The target is small ubiquitin-related modifier 3: MSEEKPREGVKTENDHINLKVAGQDGSVVQFKIKRHTPLSKLMKAYCERQGLSIRQIRFRFDGQPINETDTPAQLEMEDEDTIDVFQQQTGGSC

The starting antibody Fv, with heavy (HC) and light (LC) chains each numbered sequentially: VH: QVQLVQSGAEVKKPGASVKVSCKASGYTFTNYVMHWVRQAPGQGLEWMGYIIPIRGAAKYNEKFRGKATMTSDTSASTAYMELSSLRSDDTAVYYCARSLLGERYFDYWGQGTTVTVSS VL: DIVMTQSPSTLSASVGDRVTITCKASQDISSYLAWYQQKPGKAPKLLISDASTLQSGVPSRFSGSGSGTEFTLTISSLQPDDFATYFCQQYYRRPRTFGQGTKLEIK

The predicted pose of the binder on its target:
């Protein structure tokens, strides 16, 4: 996932972008992902890195849930965009 | 055949609101993002923001946050932009323009809607 | 915001001339650049995407080149239909920004 590819003249369809994943505690973790790669890969990597269960948290972009098959391109994500993470259960989480 | 047909010209007084429509035909509306671009008299082009119909999500050029509200009605294949608290410097031609999801350049444009704000 | 600066602002030329319009970005935008043609009272028309990809139905006398921060639109042999205003536009990131335009006039 954190792979960088040299640019050869014109852009490629699968250019990498950097996405920030923001927790409710203000923490930010950054991931590099290809625009056409399912965001489920990023969500799984986040959970592994943080020691969290994917069943206990939710991911949102622009206030809307991210589906397993969504890609950065399909959601019109751009470099340095932020994904929000919140706990599934408490009413005080987003 | 792709068409973007916008609502007609509007003359408004300062402080009023206007809602411009952009009706799409000839393509699958939900495969595209609808952008809004303005052109003040004798001036260049200025990107205002977009609406993503399939998600119902909008993003704005910060300059127009709070001024413009972008929505869509998927069942009518129509995008809308409402401008609030109009001022004389909002006088411009307003275009809708589409882009394929993920491509971000504008391959088709509406004919433009002239909004004139005068007292 | 990424500033796009076009030169020249106005260009006078004759039918048959080769003309070049330049667009400079304030930062590296890779090849995420489009060129549009606009005639008076009309909406812009897409000519070129991805800095160099000619759109369907656009005459082959139009070409684009460049990457990074400098881009050119070239018309190899100017025709009467080509007198218009030309805009570049970056779509590397939000907000999308346009050059100020180049007005191509008949000499």
């Amino acid at each position: 996932m954190s792979e960088e590819k040299p640019r050869e003249g014109v852009k490629t369809e699968n250019d990498h972008i950097n996405l920030k994943v923001a927790g409710q505690d203000g923490s930010v973790v950054q991931f590099k992902i290809k625009r056409h790669t399912p965001l489920s890969k990023l969500m799984k990597a986040y959970c592994e890195r943080q020691g969290l269960s994917i069943r206990q948290i939710r991911f949102r972009f622009d206030g809307q849930p991210i589906n397993e098959t969504d890609t950065p391109a399909q959601l019109e994500m751009e470099d340095e965009d932020t994904i929000d993470v919140f706990q599934q259960q408490t009413g005080g989480s987003c | 055949q792709v068409q973007l047909v916008q609502s007609g010209a509007e003359v408004k007084k300062p402080g009023a609101s206007v809602k411009v429509s952009c009706k799409a035909s000839g393509y699958t509306f939900t495969n595209y993002v609808m952008h809004w671009v303005r052109q003040a008299p004798g001036q260049g082009l200025e990107w205002m923001g977009y609406i993503i119909p399939i998600r119902g999500a909008a993003k704005y050029n910060e300059k127009f946050r709070g001024k413009a509200t972008m929505t869509s009605d998927t069942s009518a294949s129509t995008a809308y932009m409402e401008l609030s608290s109009l001022r004389s410097d909002d006088t411009a031609v307003y275009y809708c323009a589409r882009s394929l999801l993920g491509e971000r350049y504008f391959d088709y444009w509406g004919q433009g809607t002239t909004v004139t704000v005068s007292s | 915001d990424i500033v796009m600066t076009q030169s020249p602002s106005t260009l006078s030329a004759s039918v048959g001339d080769r003309v070049t319009i330049t667009c400079k970005a304030s930062q590296d935008i890779s090849s995420y650049l489009a060129w549009y043609q606009q005639k008076p009272g009309k909406a812009p028309k897409l000519l070129i995407s991805d800095a160099s990809t000619l759109q369907s139905g656009v005459p082959s006398r139009f070409s684009g080149s460049g990457s990074g921060t400098e881009f050119t639109l070239t018309i190899s042999s100017l025709q009467p239909d080509d007198f218009a205003t030309y805009f570049c536009q970056q779509y590397y990131r939000r907000p999308r920004t346009f050059g100020q335009g180049t007005k191509l006039e008949i000499k």

All structures and binding changes here come from a model's predictions for each variant, and none is measured.

## Step 1: HC Leu101Val, LC Ser31Thr

HC Leu101, in CDR-H3, rests against target Glu76, while LC Ser31, in CDR-L1, has no steady partner. Judged against the starting design, HC Leu101Val with LC Ser31Thr improves predicted binding, and this variant becomes the incumbent. HC Val101 packs against target Gln74, and LC Thr31 grazes target Thr12. The shorter valine may fit better, though this step cannot separate the two mutations.

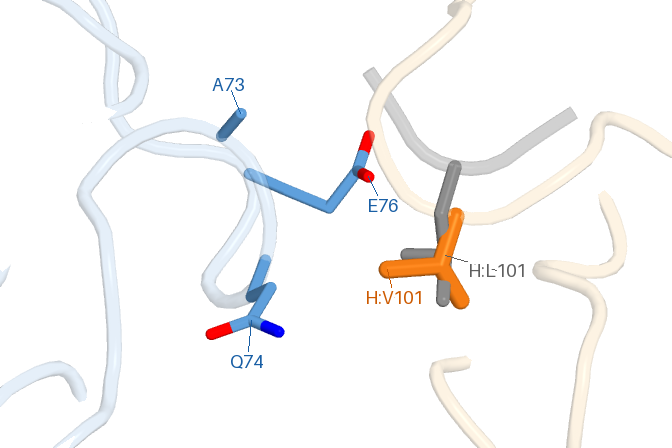
HC Leu101Val, with the old side chain gray, the new one orange, and target Ala73, Gln74 and Glu76 blue. These views use one predicted model apiece and draw its polar contacts as dashes; some don't hold up in repeat predictions, and the text doesn't count them.

## Step 2: HC Ile52Leu, LC Tyr32His

HC Ile52, in CDR-H2, lies against target Glu76, and LC Tyr32, in CDR-L1, skims target Thr12 through Asp15. The binder bearing HC Ile52Leu and LC Tyr32His is predicted to engage more tightly than the incumbent, so both carry forward. HC Leu52 reaches target Leu75 as well as Glu76, while LC His32 packs against and hydrogen-bonds to target Glu13. Either the added hydrophobic contact or the polar one could be responsible.

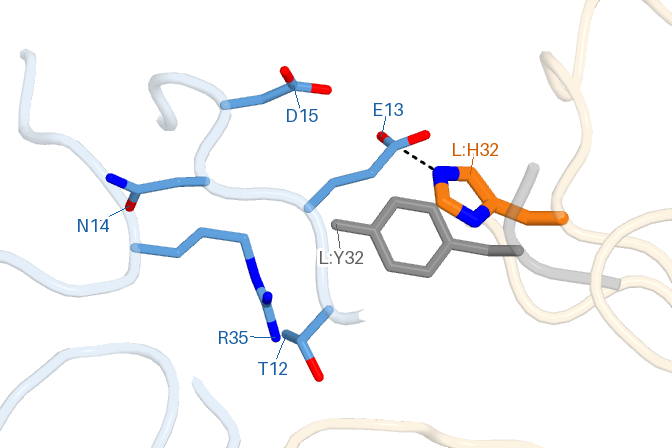
LC Tyr32His with target Thr12 through Asp15 and Arg35.

## Step 3: HC Val101Leu

HC Val101Leu restores leucine where valine meets target Gln74. Modelling suggests far poorer binding, and valine stays. Leucine also reaches Gln74, but HC Leu52 loses contact with target Glu76. This isolates a preference for valine in the current background, perhaps because its compact, beta-branched side chain lets the loop seat closely.

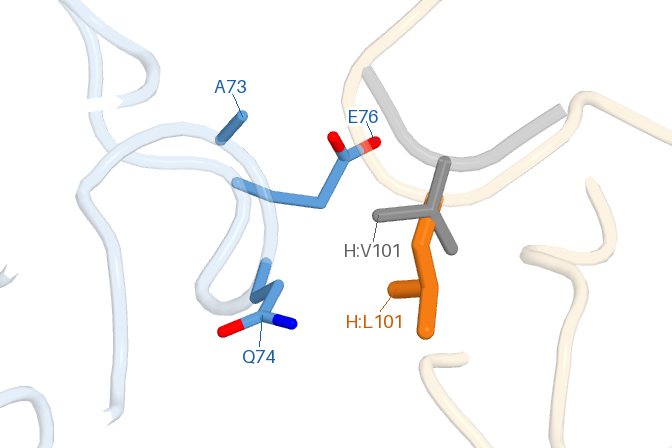
HC Val101Leu beside target Ala73, Gln74 and Glu76.

## Step 4: HC Val101Trp

HC Val101Trp puts an indole at the same contact with target Gln74. Following this mutation, the predicted complex is much less stable than the incumbent's. The tryptophan cannot be placed reliably, so crowding is only an inference, though it agrees with the leucine result.

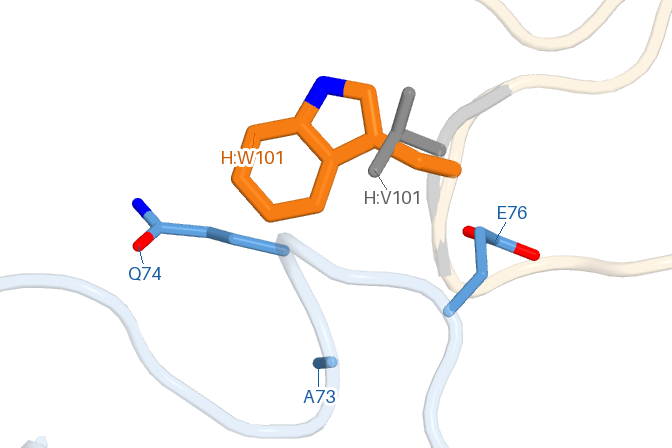
HC Val101Trp overlaid on the earlier pose, with target Ala73, Gln74 and Glu76.

## Step 5: HC Arg55Phe, HC Gly102Asn

HC Arg55, in CDR-H2, hydrogen-bonds to the target backbone at Phe61, Gln64 and Pro65, packs against target Gln64 and Leu75, and forms a salt bridge with target Asp70. HC Gly102, in CDR-H3, makes backbone hydrogen bonds to target Arg35 and Glu76. Against the incumbent, HC Arg55Phe with Gly102Asn sharply diminishes predicted binding and is dropped. The new geometry is uncertain. Phenylalanine lacks arginine's donors and charge, and asparagine may strain a backbone suited to glycine.

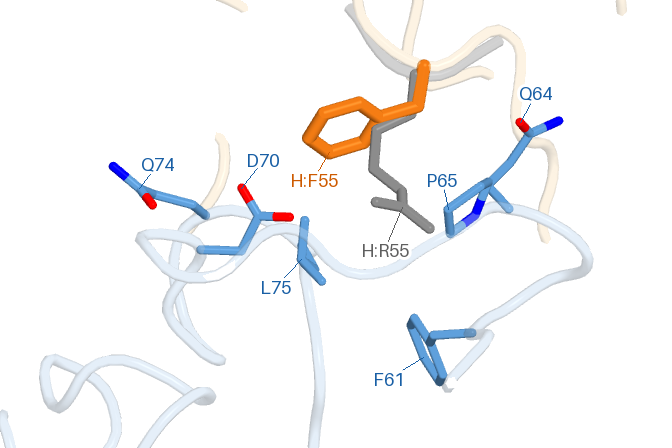
HC Arg55Phe overlaid on the earlier pose, with target Phe61, Gln64, Pro65 and Asp70.

## Step 6: LC His32Asn, LC Arg96Asn

LC His32 hydrogen-bonds to target Glu13, and LC Arg96, in CDR-L3, forms a salt bridge with target Glu78. With both mutated to asparagine, the binder is expected to engage far less tightly than the incumbent. Neither asparagine finds a steady partner, and the binder shifts. Losing the charge pair is a plausible cause, but the histidine's share is unknown.

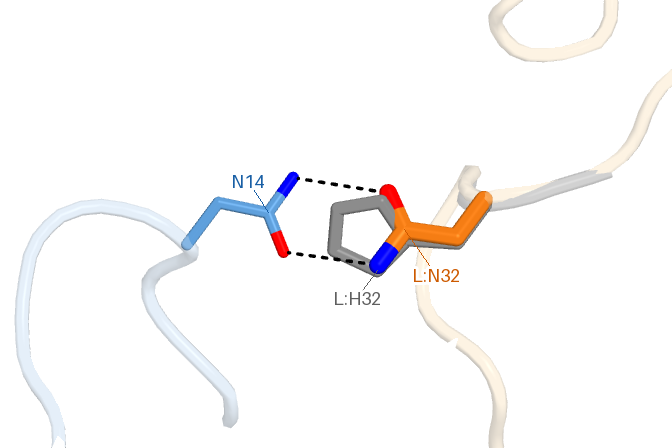
LC His32Asn near target Asn14, with the old binder laid onto the new pose.

## Step 7: HC Leu52Asn

HC Leu52Asn replaces the side chain lying across target Leu75 and Glu76 with a polar one of similar size. The calculation suggests much poorer binding, so leucine remains. The asparagine has no dependable placement, but an amide is probably a poor partner for the target's hydrophobic Leu75.

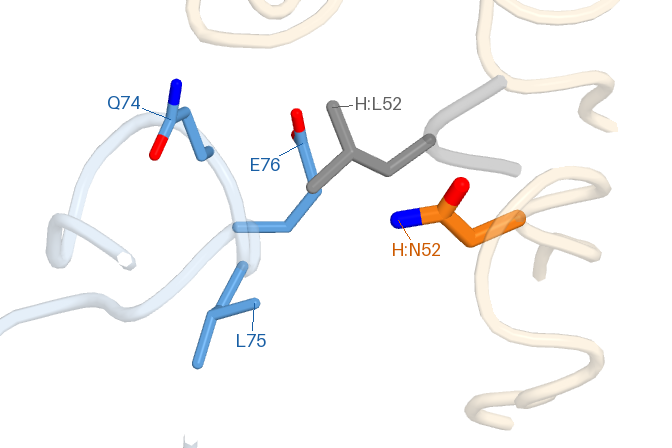
HC Leu52Asn beside target Gln74, Leu75 and Glu76.

## Step 8: HC Arg55Val, LC Thr31Tyr

HC Arg55Val replaces the arginine bonded to the target backbone, and LC Thr31Tyr enlarges a residue that brushes target Glu13. Following these mutations, the modelled complex is less stable, and the incumbent stands. HC Val55 only grazes target Gln64, as LC Tyr31 does target Asp15. The binder moves, and LC His32 stops packing against target Glu13. The missing arginine network seems the likelier cause, though it is not isolated.

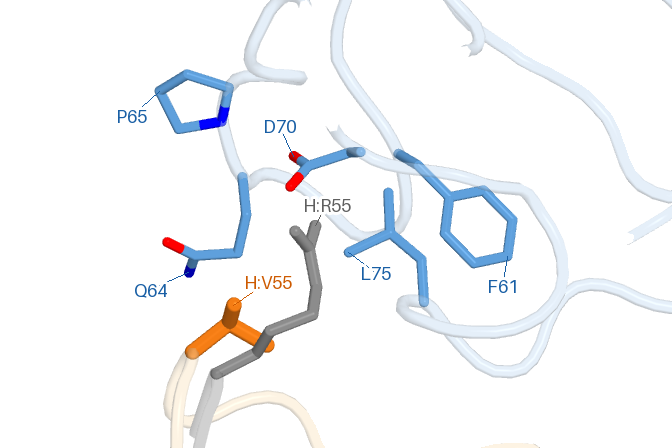
HC Arg55Val with target Phe61, Gln64, Pro65, Asp70 and Leu75.

## Step 9: HC Tyr50Arg, HC Leu52Tyr

In CDR-H2, HC Tyr50 and Leu52 both lean on target Glu76, with the leucine also meeting target Leu75. Relative to the incumbent, HC Tyr50Arg with Leu52Tyr greatly diminishes computed binding and is discarded. Neither new residue is placed with confidence. Arginine near a glutamate looks attractive, but it or the bulkier tyrosine may disrupt the packing.

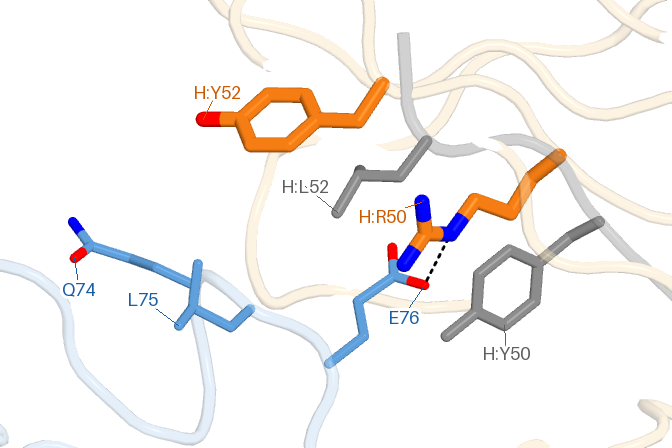
HC Leu52Tyr and Tyr50Arg beside target Gln74, Leu75 and Glu76.

## Step 10: HC Tyr50His, LC Tyr92Lys

HC Tyr50His shrinks the ring against target Glu76, and LC Tyr92Lys changes a CDR-L3 residue that skims target Glu78. This binder is predicted to engage about as tightly as the incumbent, which is retained. HC His50 has no steady contact, LC Lys92 still only skims Glu78, and LC His32 loses its packing on target Glu13. Those packing contacts may be dispensable, unless the added positive charge offsets their loss.

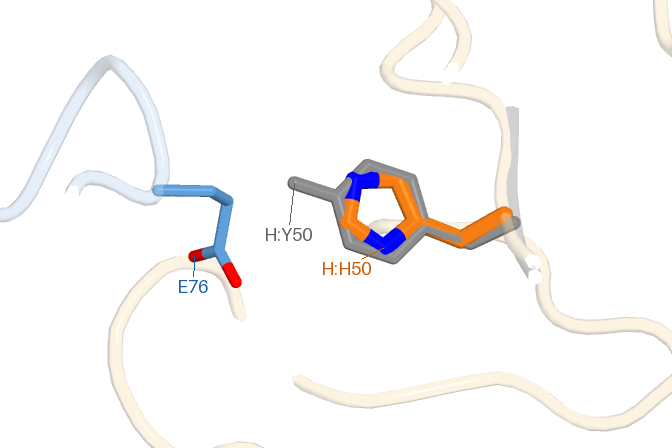
HC Tyr50His beside target Glu76.

## Step 11: HC Val101Phe, LC Ser30Tyr

HC Val101 sits against target Gln74, while LC Ser30, in CDR-L1, brushes target Glu13. Modelling HC Val101Phe with LC Ser30Tyr suggests far poorer binding, and neither is kept. Both rings have uncertain positions. The result fits limited room at HC 101, although the LC mutation may contribute.

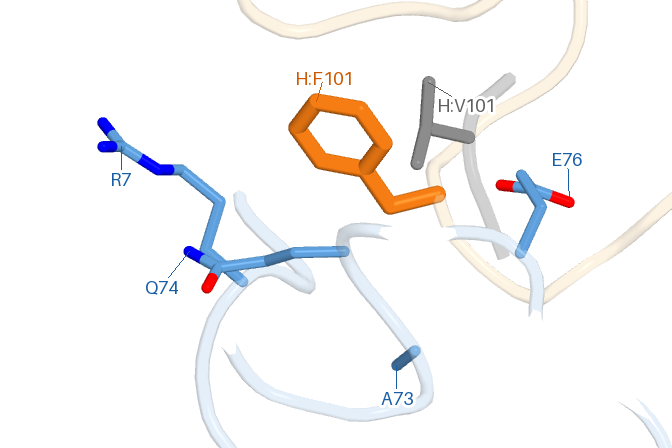
HC Val101Phe with target Arg7, Ala73, Gln74 and Glu76.

## Step 12: HC Arg104Asn, LC Arg93Lys

HC Arg104, in CDR-H3, packs and forms a salt bridge with target Glu78, but also lies near the like charge of target Arg35. LC Arg93, in CDR-L3, lightly touches Glu78. Following HC Arg104Asn and LC Arg93Lys, the predicted complex is less stable, so both arginines stay. In a shifted pose, HC Asn104 hydrogen-bonds to target Glu76, and LC Lys93 keeps the light touch. The lost salt bridge may outweigh any relief from repulsion.

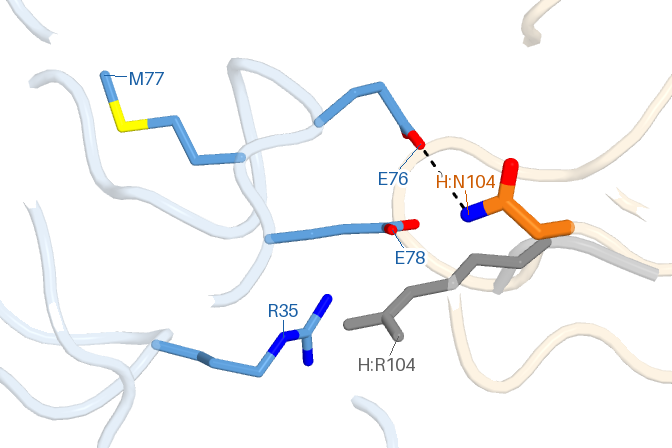
HC Arg104Asn with target Arg35, Glu76, Met77 and Glu78.

## Step 13: HC Leu100Arg, HC Arg104Tyr

HC Leu100Arg adds charge at a CDR-H3 position grazing target Glu76, while HC Arg104Tyr removes the charge paired with target Glu78. Judged against the incumbent, the pair severely weakens predicted binding. No reliable geometry emerges, but an arginine elsewhere in the loop may be unable to stand in for the original.

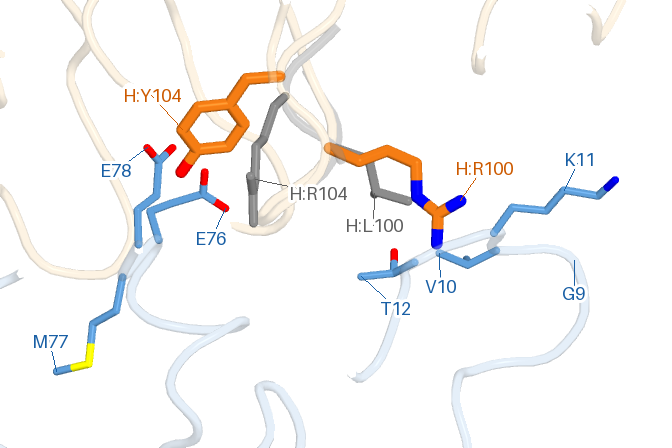
HC Arg104Tyr and Leu100Arg overlaid on the earlier pose, with target Gly9 through Thr12 and Glu76 through Glu78.

## Step 14: HC Arg55Phe, HC Arg104Tyr

HC Arg55Phe and Arg104Tyr put aromatic rings in place of the arginines paired with target Asp70 and Glu78. The binder bearing them is expected to engage far less tightly than the incumbent. Neither ring is confidently located. Losing charge and hydrogen bonds against an acidic surface is a reasonable explanation, though neither mutation is tested alone.

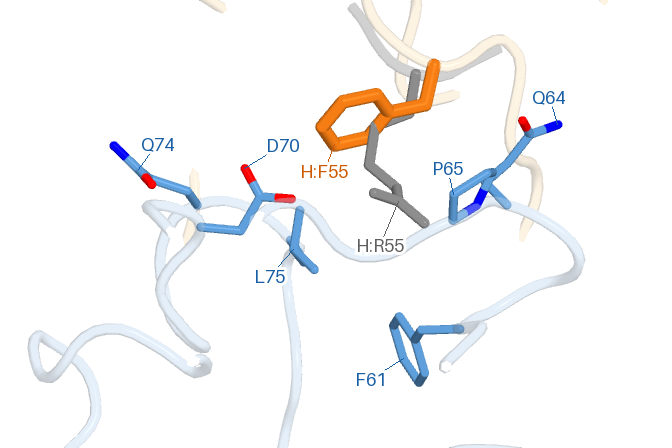
HC Arg55Phe overlaid on the earlier pose, with target Phe61, Gln64, Pro65, Asp70 and Leu75.

## Step 15: HC Leu100Asn

HC Leu100Asn alters a residue in only glancing contact with target Glu76. The calculation suggests poorer binding, and leucine stays. Asparagine keeps that glancing contact, while HC Leu52 comes away from Glu76. The leucine at HC 100 may help shape its loop, since its direct contacts explain little.

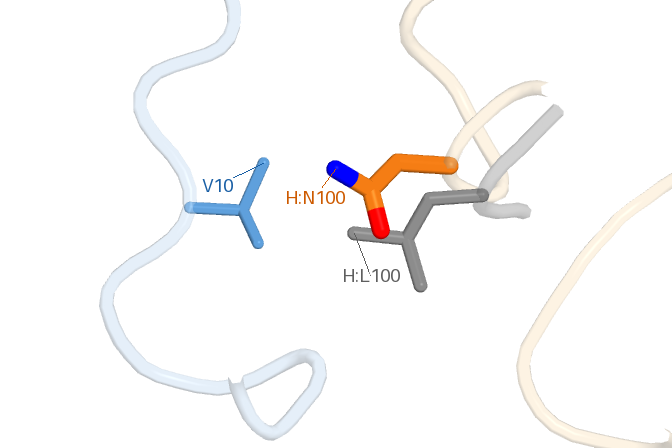
HC Leu100Asn near target Val10.

## Step 16: HC Ile54Lys

HC Ile54Lys changes a CDR-H2 residue with no steady target contact. Following this mutation, the predicted complex is more stable, and the variant becomes the incumbent. Lysine finds no steady partner either. The pose shifts, and packing is lost between HC Leu52 and target Glu76 and between LC His32 and target Glu13. The contacts do not explain the gain, although longer-range attraction to the acidic surface is possible.

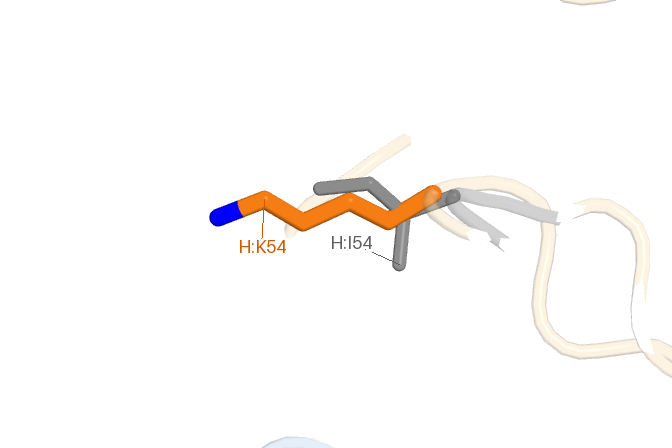
HC Ile54Lys, with no target residue close enough to draw.

## The resulting design

The best design carries HC Ile52Leu, Ile54Lys and Leu101Val with LC Ser31Thr and Tyr32His. Its predicted binding is far better than the starting design's, and its interface is modelled with moderate confidence.

Its sequence: VH: QVQLVQSGAEVKKPGASVKVSCKASGYTFTNYVMHWVRQAPGQGLEWMGYILPKRGAAKYNEKFRGKATMTSDTSASTAYMELSSLRSDDTAVYYCARSLVGERYFDYWGQGTTVTVSS VL: DIVMTQSPSTLSASVGDRVTITCKASQDISTHLAWYQQKPGKAPKLLISDASTLQSGVPSRFSGSGSGTEFTLTISSLQPDDFATYFCQQYYRRPRTFGQGTKLEIK

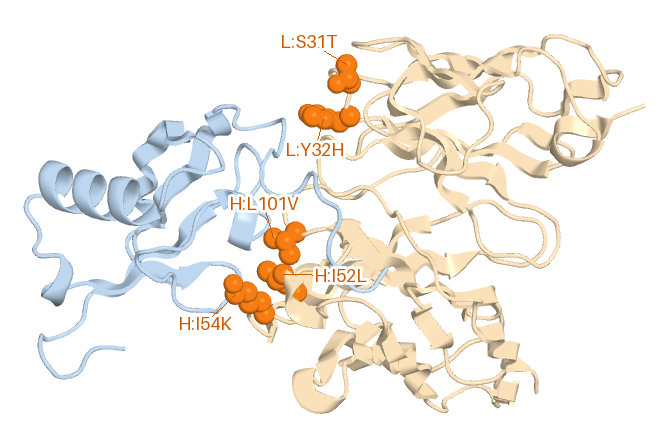
The final complex, with the target pale blue, the binder pale orange, and side chains that differ from the start as orange spheres.

## What this target wants

The predictions favor positive side chains facing the target's acidic loops. In the final model, LC Arg94 pairs with target Glu78 and Asp81, LC Arg96 with Glu78, LC Arg93 with Asp79, and HC Lys59 with Asp62, while HC Arg104 packs against Glu78. HC Arg55 supplies hydrogen bonds to the target backbone, and the backbone of HC Gly102 bonds to target Arg35 and Glu76. The case for these residues rests on modelled contacts and, for some, paired mutations.

Single mutations support compact aliphatic packing, with valine at HC 101 against target Gln74 and leucine at HC 52 against target Leu75. They also favor leucine at HC 100 and lysine at HC 54. The predictions argue against enlarging HC 101, putting asparagine at HC 52 or 100, and trading the interface arginines for neutral residues.